# Shaping a minibinder against a Chloroflexota protein

The target is a protein from Chloroflexota, annotated as containing a mycothiol-dependent maleylpyruvate isomerase metal-binding domain. Its binding site combines helix and loop surfaces, with a mixture of aromatic, aliphatic and charged side chains.

Target sequence: MNDHKMETNINKLKIDLKFAHANFVQVANQLDPNKRCQAGVCGEWSPKDVVSHLVGWDKSLKAFIEDVENFDPPYDADDFNRLSVKSRKHLSWNAVMNELKTNFLDLEQAITTVTPRMKIYNRVMGWLSGRIEDYDLHKSQLEDWL

The starting design, a minibinder of 74 residues: MSEEEFTPEDEALVRELKKIFFREGVENLEEAREVVSENASERAQELFRQAVEQYGPSGEGEDPEEILRKLKRR

The two are predicted to dock like this:
């Protein structure tokens, strides 16, 4: 019972995350190109900075799943976000969007390796829920600029 | 007020604790206490004990990572 229920839950979250990602990308692709790098869609962030932030957390979750033993969790979420944006500041919109899409495919593959028997299962479930919420929030912010 | 007294050493101990919480799948304070006693360095155990004593009873719930975040903020 519990194993089946938990497997169903992660499969639902995988599907929900795939939709949240696709919906965000669809909205991002609709932005006026002149607005892509304009600050202000989320605090001081531009839409490109928002994409950079999303890449950062998707890569962090992937890294956790792929090497639990050596994973170095972000010490502070605000510093992690700042570094995610700063490290990609020199990249073009197309480059960060490509990174988002490519890394997401890698993340989906990593998620398939997580089973209910793993110590990290519930943390991954909670992190997936947070990733979905993060995508949905930022999608709404970008929609205000359409 | 003096500086927060949150040293680079304290940061390293918090990082040690977070690595353990993630690796061991810690979900609540009861699990955190057990995992910390079994896996963390003596200094990290002491830091965690102090953090729980200072912030745990305040109704922060059972989220051990929130307790660590409050320690960092002070």
């Amino acid at each position: 019972m519990n194993d089946h229920k938990m497997e169903t839950n992660i499969n639902k979250l995988k599907i929900d995350l795939k939709f949240a990602h696709a919906n965000f990308v669809q909205v991002a692709n609709q932005l006026d190109p002149n607005k892509r790098c304009q600050a202000g869609v989320c605090g001081e962030w531009s839409p490109k900075d928002v994409v950079s932030h999303l890449v950062g957390w998707d890569k962090s979750l992937k890294a956790f799943i792929e090497d639990v033993e050596n994973f170095d969790p972000p010490y502070d979420a605000d510093d992690f976000n700042r570094l995610s944006v700063k490290s990609r500041k020199h990249l073009s919109w197309n480059a960060v969007m490509n990174e988002l899409k490519t890394n997401f495919l890698d993340l989906e593959q990593a998620i398939t390796t997580v089973t209910p028997r793993m110590k990290i299962y519930n943390r991954v479930m909670g992190w997936l829920s947070g990733r979905i919420e993060d995508y949905d929030l930022h999608k709404s912010q970008l929609e205000d600029w359409l | 007020m003096s500086e927060e007294e949150f040293t680079p050493e304290d940061e390293a101990l918090v990082r040690e604790l977070k690595k353990i919480f993630f690796r061991e799948g810690v979900e609540n304070l009861e699990e955190a206490r057990e995992v910390v006693s079994e896996n963390a360095s003596e200094r990290a155990q002491e830091l965690f004990r102090q953090a729980v004593e200072q912030y745990g009873p305040s109704g922060e719930g059972e989220d051990p990572e929130e307790i660590l975040r409050k320690l960092k903020r002070r």

On the target, helices contribute F64, V68, E69, I120, N122, R123 and W127 to the site, and loops contribute F71, D72, P73, Y75 and K119. The binder meets this surface with helix 1, the loop after it, and helix 4.

All structures and verdicts on binding here are computed, and none is measured. Each round mutates the working design, the best binder up to that point, and is compared with it.

## Helix 1 and the adjoining loop

Round 1 combines R15->E, E24->L and E27->K. In the starting design, R15 lies against the target's Y75, E24 forms a salt bridge with its K119, and E27 touches and hydrogen-bonds to its N122. Predicted binding is greatly reduced, and the variant cannot be placed reliably on the target. Two charges are reversed and a salt bridge partner is removed, so any or all of the mutations could be responsible.

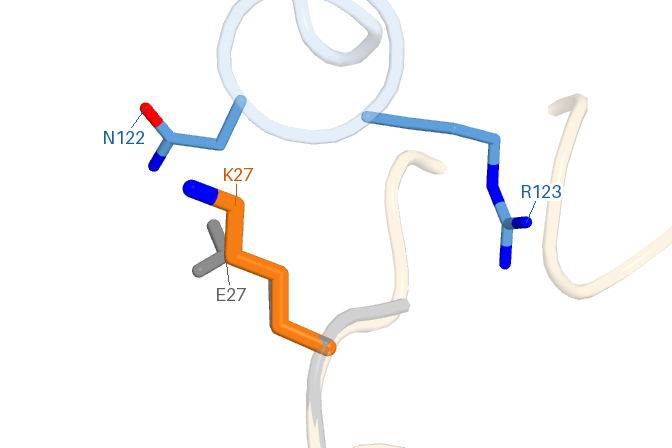
E27->K, overlaid on the earlier design's pose near the target's N122 and R123, with the old side chain in gray, the new one in orange and target residues in blue. Here and below, any dashes link polar atoms that lie close in one sampled model; only those that persist from model to model count as bonds in the text.

Round 2 makes F21->Q, F22->L and K72->Y. The binder's F21 only grazes the target's R123, while F22 nestles among F64, F71, P73, R123 and W127. On helix 4, the binder's K72 touches the target's Y75 and pairs with D76. The variant comes out far behind in the prediction, with no trustworthy binding arrangement. Losing the ring at position 22 is a plausible cause, though this round cannot separate it from the other changes.

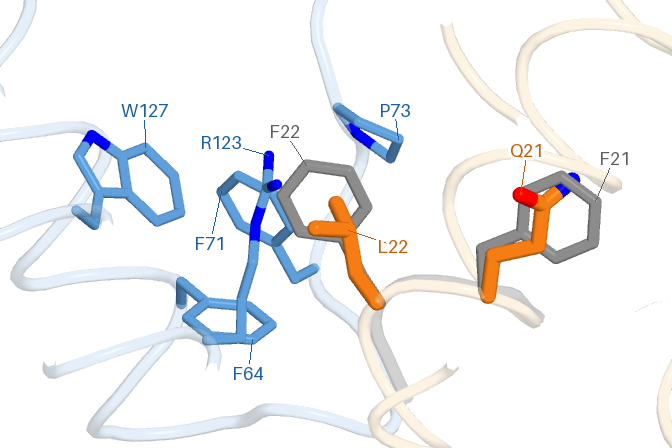
F22->L and F21->Q beside the target's F64, F71, P73, R123 and W127.

Round 3 tries F22->M alone, changing the side chain that occupies the target's aromatic patch around F64, F71 and W127. The predicted effect is negative. Methionine reaches the same target residues as phenylalanine, so the difference probably lies in the quality of the fit. A flexible chain offers less flat surface than a ring and gives up more freedom when it is pinned down.

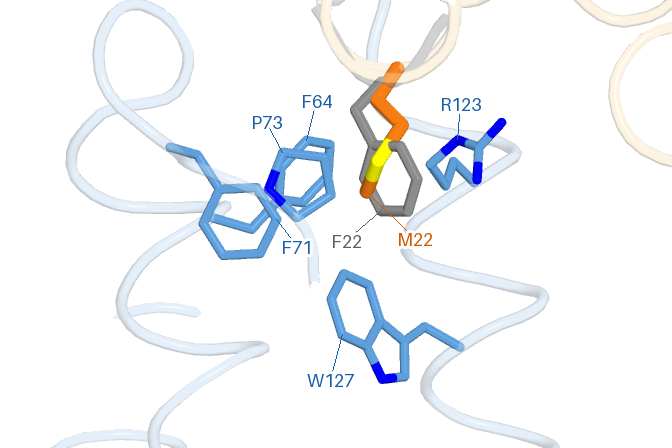
F22->M among the target's F64, F71, P73, R123 and W127.

## Along the target's loop from D72 to Y75

Round 4 introduces K18->L in helix 1. The lysine rests on the target's P73 and hydrogen-bonds to the backbone of P74 and Y75. Predicted binding is improved, and L18 enters the working design.

The leucine contacts both P73 and Y75. Meanwhile, the binder's R69 takes over the hydrogen bonds to the P74 and Y75 backbone and also leans on Y75. The likely benefit is a division of labor: a nonpolar side chain covers the proline and tyrosine rings, while another residue satisfies the backbone's polar groups.

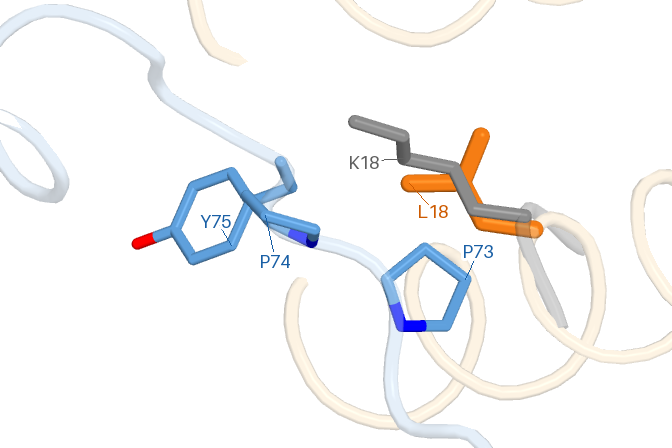
K18->L next to the target's P73, P74 and Y75.

Round 5 brings together E11->N, L18->A and E65->Q. The binder's E11 touches the target's Y75, L18 covers P73 and Y75, and E65 makes a salt bridge with R123. The result is a large predicted loss, and the model settles on no dependable complex. Alanine offers much less nonpolar surface than leucine, and glutamine lacks the charge to complement R123. Both could matter, as could the change at position 11.

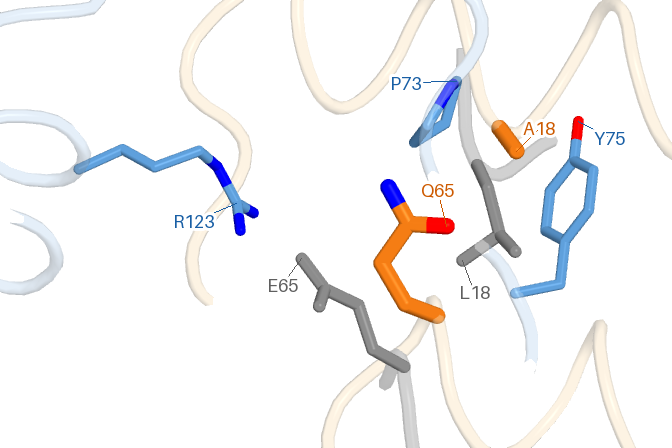
L18->A and E65->Q with the target's P73, Y75 and R123.

In round 6 the mutation is K19->R, at a helix 1 lysine that lies against the target's D72 and P73. Predicted binding is essentially unchanged, so the working design keeps its lysine. The arginine forms a salt bridge with D72 in place of the earlier packing, and the binder's R69 loses its hydrogen bond to the target's P74. These changes may simply offset one another.

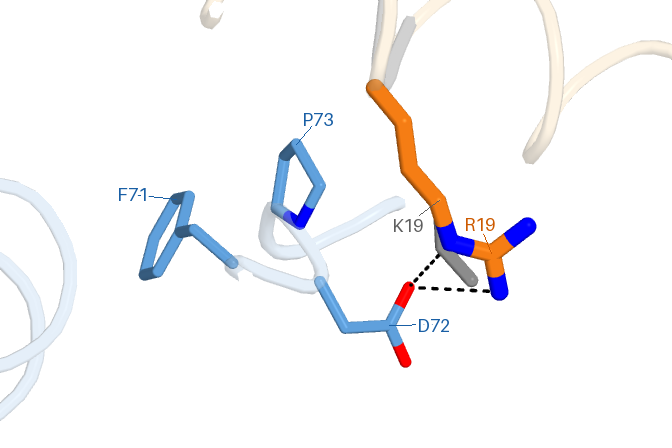
K19->R near the target's F71, D72 and P73.

## The aromatic patch and its flanks

Round 7 applies F22->M again, now with L18 present. As before, the phenylalanine contacts the target's F64, F71, P73, R123 and W127. The mutation is computed to be strongly unfavorable. Methionine keeps those neighbors, and the binder's R15 gains a hydrogen bond to the backbone of the target's P73, but the binder's R69 loses its hold on P74 and Y75. The cost is larger than in round 3, perhaps because the arrangement around L18 and R69 depends on how position 22 is seated.

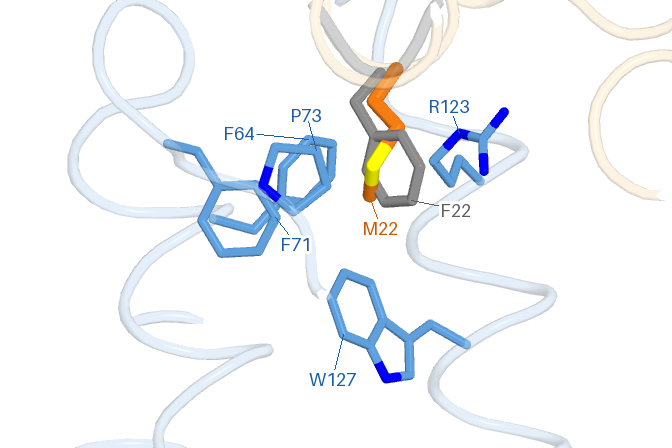
F22->M with the target's F64, F71, P73, R123 and W127 around it.

Round 8 groups L13->A, K19->R and E27->M. The binder's L13 has no consistent contact with the target, K19 touches D72 and P73, and E27 hydrogen-bonds to N122. The predicted effect is strongly negative, leaving the binder's position uncertain. Since K19->R alone is neutral, suspicion falls on the other mutations. Methionine is a poor hydrogen-bonding partner for N122, and alanine at position 13 might weaken the binder's own fold.

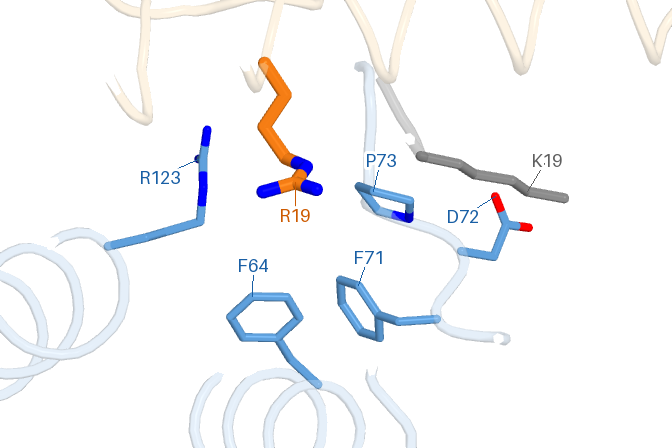
K19->R, superimposed on the earlier design's pose, with the target's F64, F71, D72, P73 and R123.

Round 9 tests F22->D, replacing the ring that sits among the target's F64, F71, P73, R123 and W127. Predicted binding falls sharply, and no credible complex emerges. Although R123 could in principle pair with an acid, the surroundings are mostly nonpolar. A short, charged side chain would probably leave space unfilled and be costly to strip of water.

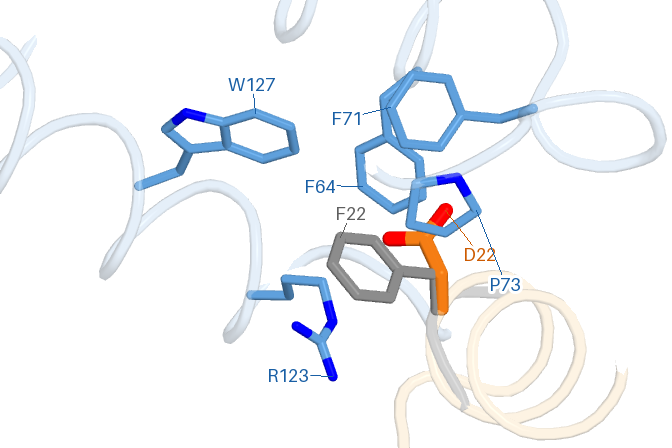
F22->D, shown on the earlier design's pose amid the target's F64, F71, P73, R123 and W127.

Round 10 makes L18->Y, R23->L and R69->Q. The binder's L18 contacts the target's P73 and Y75, R23 lies across its V68 and E69, and the binder's R69 bonds to the P74 and Y75 backbone while touching Y75. This combination falls far behind in the prediction and has no well-defined placement. Removing two arginines may cost both reach and favorable charge near an acidic stretch of the target. The round gives no separate verdict on tyrosine at position 18.

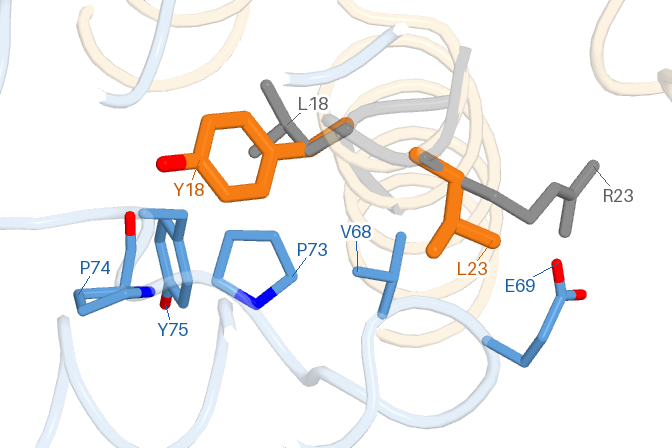
R23->L and L18->Y, mapped onto the earlier design's pose beside the target's V68, E69, P73, P74 and Y75.

Round 11 isolates F22->L, at the ring bordered by the target's F64, F71, P73, R123 and W127. The predicted loss is large, with no reliable bound arrangement. This mutation could therefore be enough to account for round 2. Leucine is hydrophobic, like methionine, which suggests that the patch also needs the size and flat shape of phenylalanine.

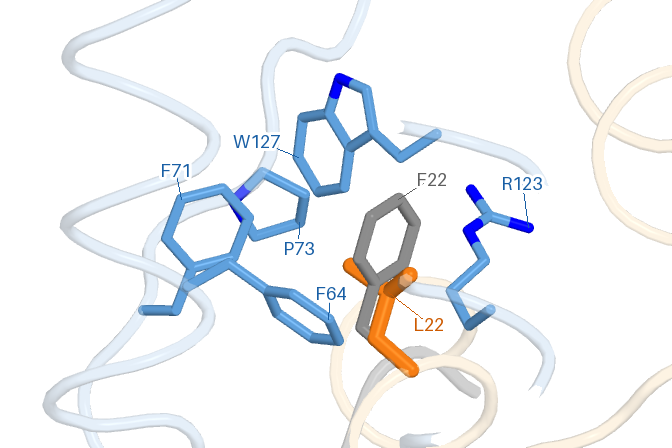
F22->L facing the target's F64, F71, P73, R123 and W127.

## Where helices 1 and 4 meet the target

Round 12 changes helix 4 with E65->N, at the glutamate paired with the target's R123. Predicted binding is reduced. The shorter, neutral asparagine only brushes R123, and the binder's R69 loses its hydrogen bond to the target's P74. That bond also disappears in round 6 without a net penalty, so the missing salt bridge is the likelier explanation.

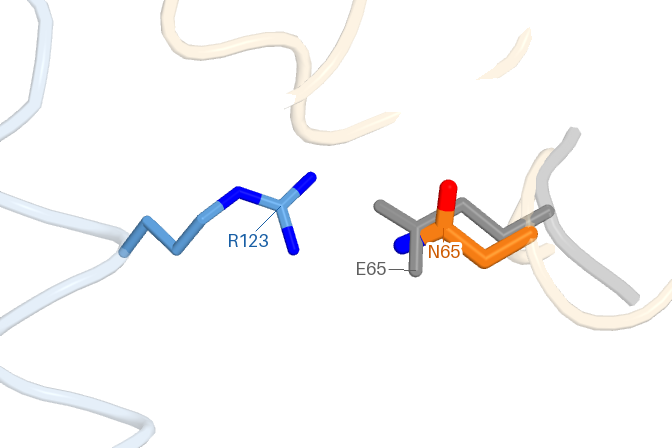
E65->N opposite the target's R123.

Round 13 combines L18->F, K19->R and K72->A. The binder's L18 touches the target's P73 and Y75, and K19 touches D72 and P73. The binder's K72 rests on Y75 and, in the current model, forms salt bridges with the target's D76 and D79. The variant comes out ahead in the prediction, and all three mutations are carried forward.

F18 now lies against Y75, while R19 makes a salt bridge with D72 and also keeps the packing against D72 and P73. A72 has only a glancing contact with Y75. The binder's R69 retains its hydrogen bond to the Y75 backbone but gives up its other contacts. Ring-to-ring contact and a well-seated arginine may outweigh the lost salt bridges, but no single mutation can take the credit, particularly as K19->R is neutral by itself.

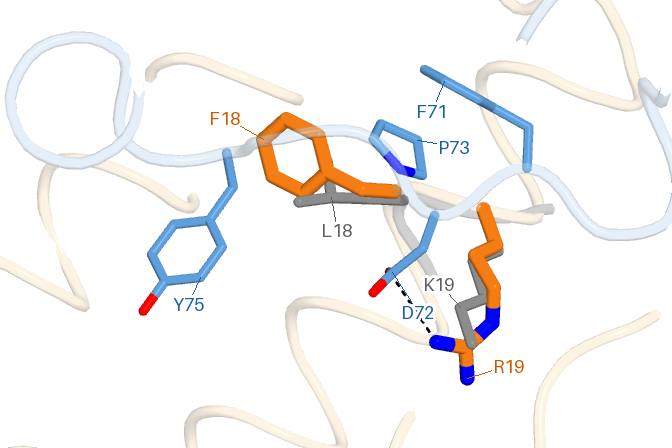
K19->R and L18->F alongside the target's F71, D72, P73 and Y75.

Round 14 tries F22->L in this new working design, where F22 still contacts the target's F64, F71, P73, R123 and W127. The computed effect is strongly unfavorable, and the binder again lacks a convincing placement. A phenylalanine one helical turn away, at position 18, apparently cannot compensate for the ring removed from the aromatic patch.

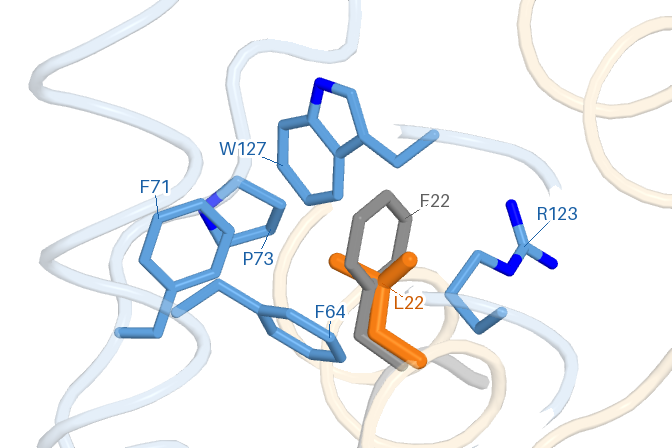
F22->L at the patch formed by the target's F64, F71, P73, R123 and W127.

Round 15 joins F22->L with R23->M and E65->R. The binder's F22 fills the aromatic patch, R23 contacts the target's V68 and E69, and E65 pairs with R123. Predicted binding is much reduced, and the model cannot settle how the two proteins meet. An arginine at position 65 would be expected to repel R123, but F22->L alone produces a similar outcome, so little can be concluded about its companions.

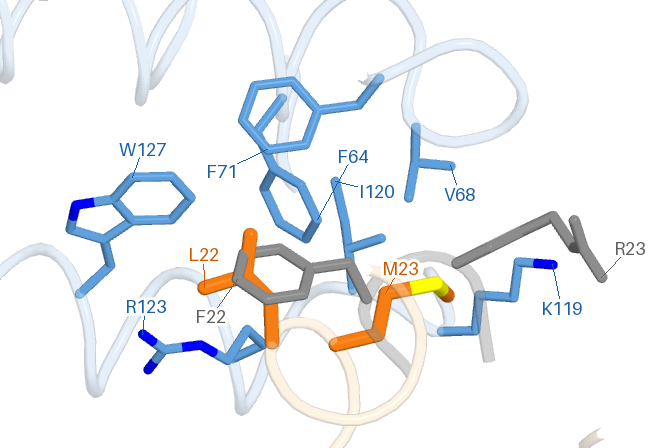
F22->L and R23->M with the target's F64, V68, F71, K119, I120, R123 and W127.

## The rim near R123 and Y75

Round 16 makes E65->F, again at the binder's salt bridge to the target's R123. The predicted effect is negative. Phenylalanine does settle against R123, and the binder's A72 gains contact with the target's Y75, but this appears insufficient to replace the charge pair. Asparagine and phenylalanine differ greatly in size and polarity yet both fall short, which points to the negative charge as the useful feature.

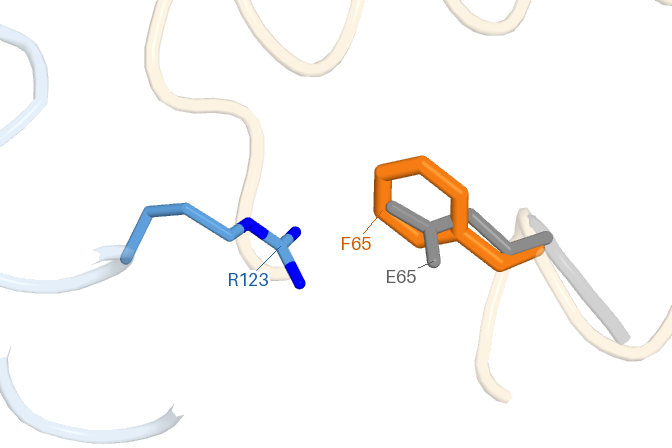
E65->F beside the target's R123.

Round 17 introduces G25->D in the loop after helix 1, where the glycine makes only faint contact with the target's K119. It brings a large predicted loss. The aspartate skims K119, N122 and R123 without forming a salt bridge. The binder's R19 also loses its packing against the target's D72, and E27 its packing against N122. Glycine may permit a backbone turn or a close approach that aspartate hinders, although the contacts alone do not establish this.

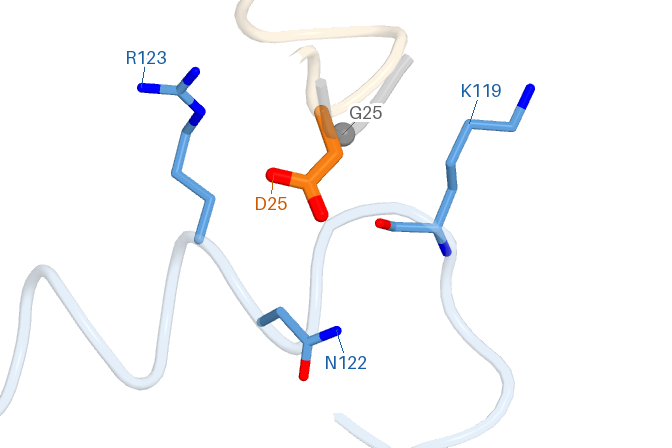
G25->D near the target's K119, N122 and R123.

Round 18 reverses a charge on helix 4 with R69->E. The arginine donates a hydrogen bond to the backbone of the target's Y75. The variant comes out behind in the prediction. Glutamate makes only marginal contact with Y75, though the binder's A72 now rests against that residue. The probable cost is the hydrogen bond, which a carboxylate cannot donate, and the target's nearby aspartates may also disfavor the negative charge.

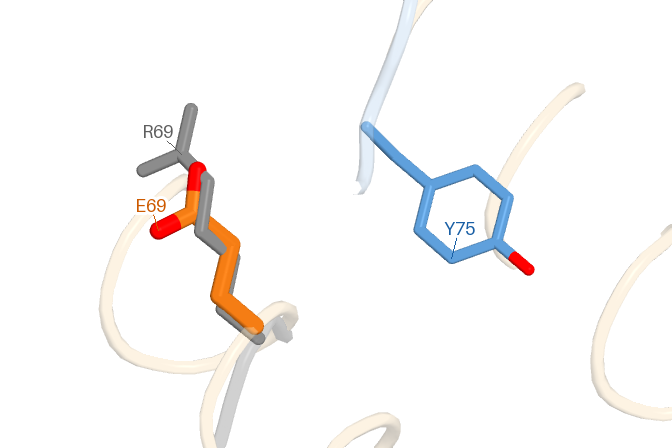
R69->E next to the target's Y75.

## What this target wants from a binder

The best design is the one from round 13, which differs from the start by K18->F, K19->R and K72->A. Its predicted binding is greatly improved over the starting design, and its interface is modelled with confidence.

Final sequence: MSEEEFTPEDEALVRELFRIFFREGVENLEEAREVVSENASERAQELFRQAVEQYGPSGEGEDPEEILRKLARR

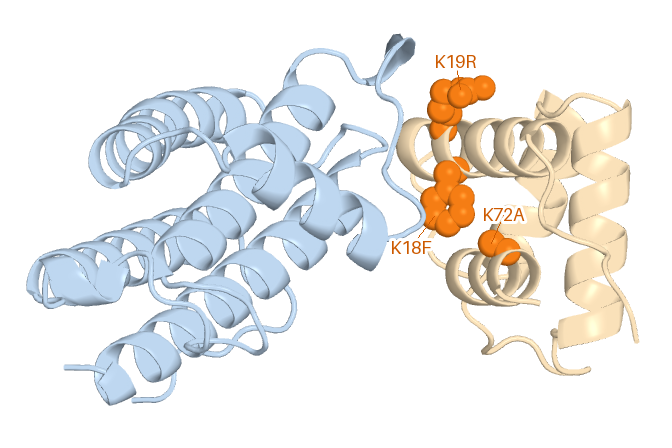
The whole final complex, with the target in pale blue, the binder in pale orange and the side chains that differ from the start as orange spheres.

Above all, the predictions favor phenylalanine at binder position 22, set among the target's F64, F71, P73, R123 and W127. At position 18 they favor a substantial nonpolar side chain against the target's Y75: leucine has direct support, and phenylalanine belongs to the best combination. The binder's E11, V14 and R15 also gather around that tyrosine.

Around these nonpolar contacts, the predictions favor glutamate at binder position 65 for the target's R123, arginine at 69 for the Y75 backbone, and glycine at 25. Arginine at 19 pairs with the target's D72, though it brings no predicted gain alone, and the lysine at binder position 72 is dispensable in the final combination. The binder's R23, E24 and E27 meet the target's V68 and E69, K119, and N122, respectively. They are changed only in groups, so keeping them is prudent but their individual worth is unresolved.

The predictions disfavor aliphatic or acidic replacements for the binder's F22, removing the charge from E65, reversing the charge of R69, and putting aspartate in place of G25.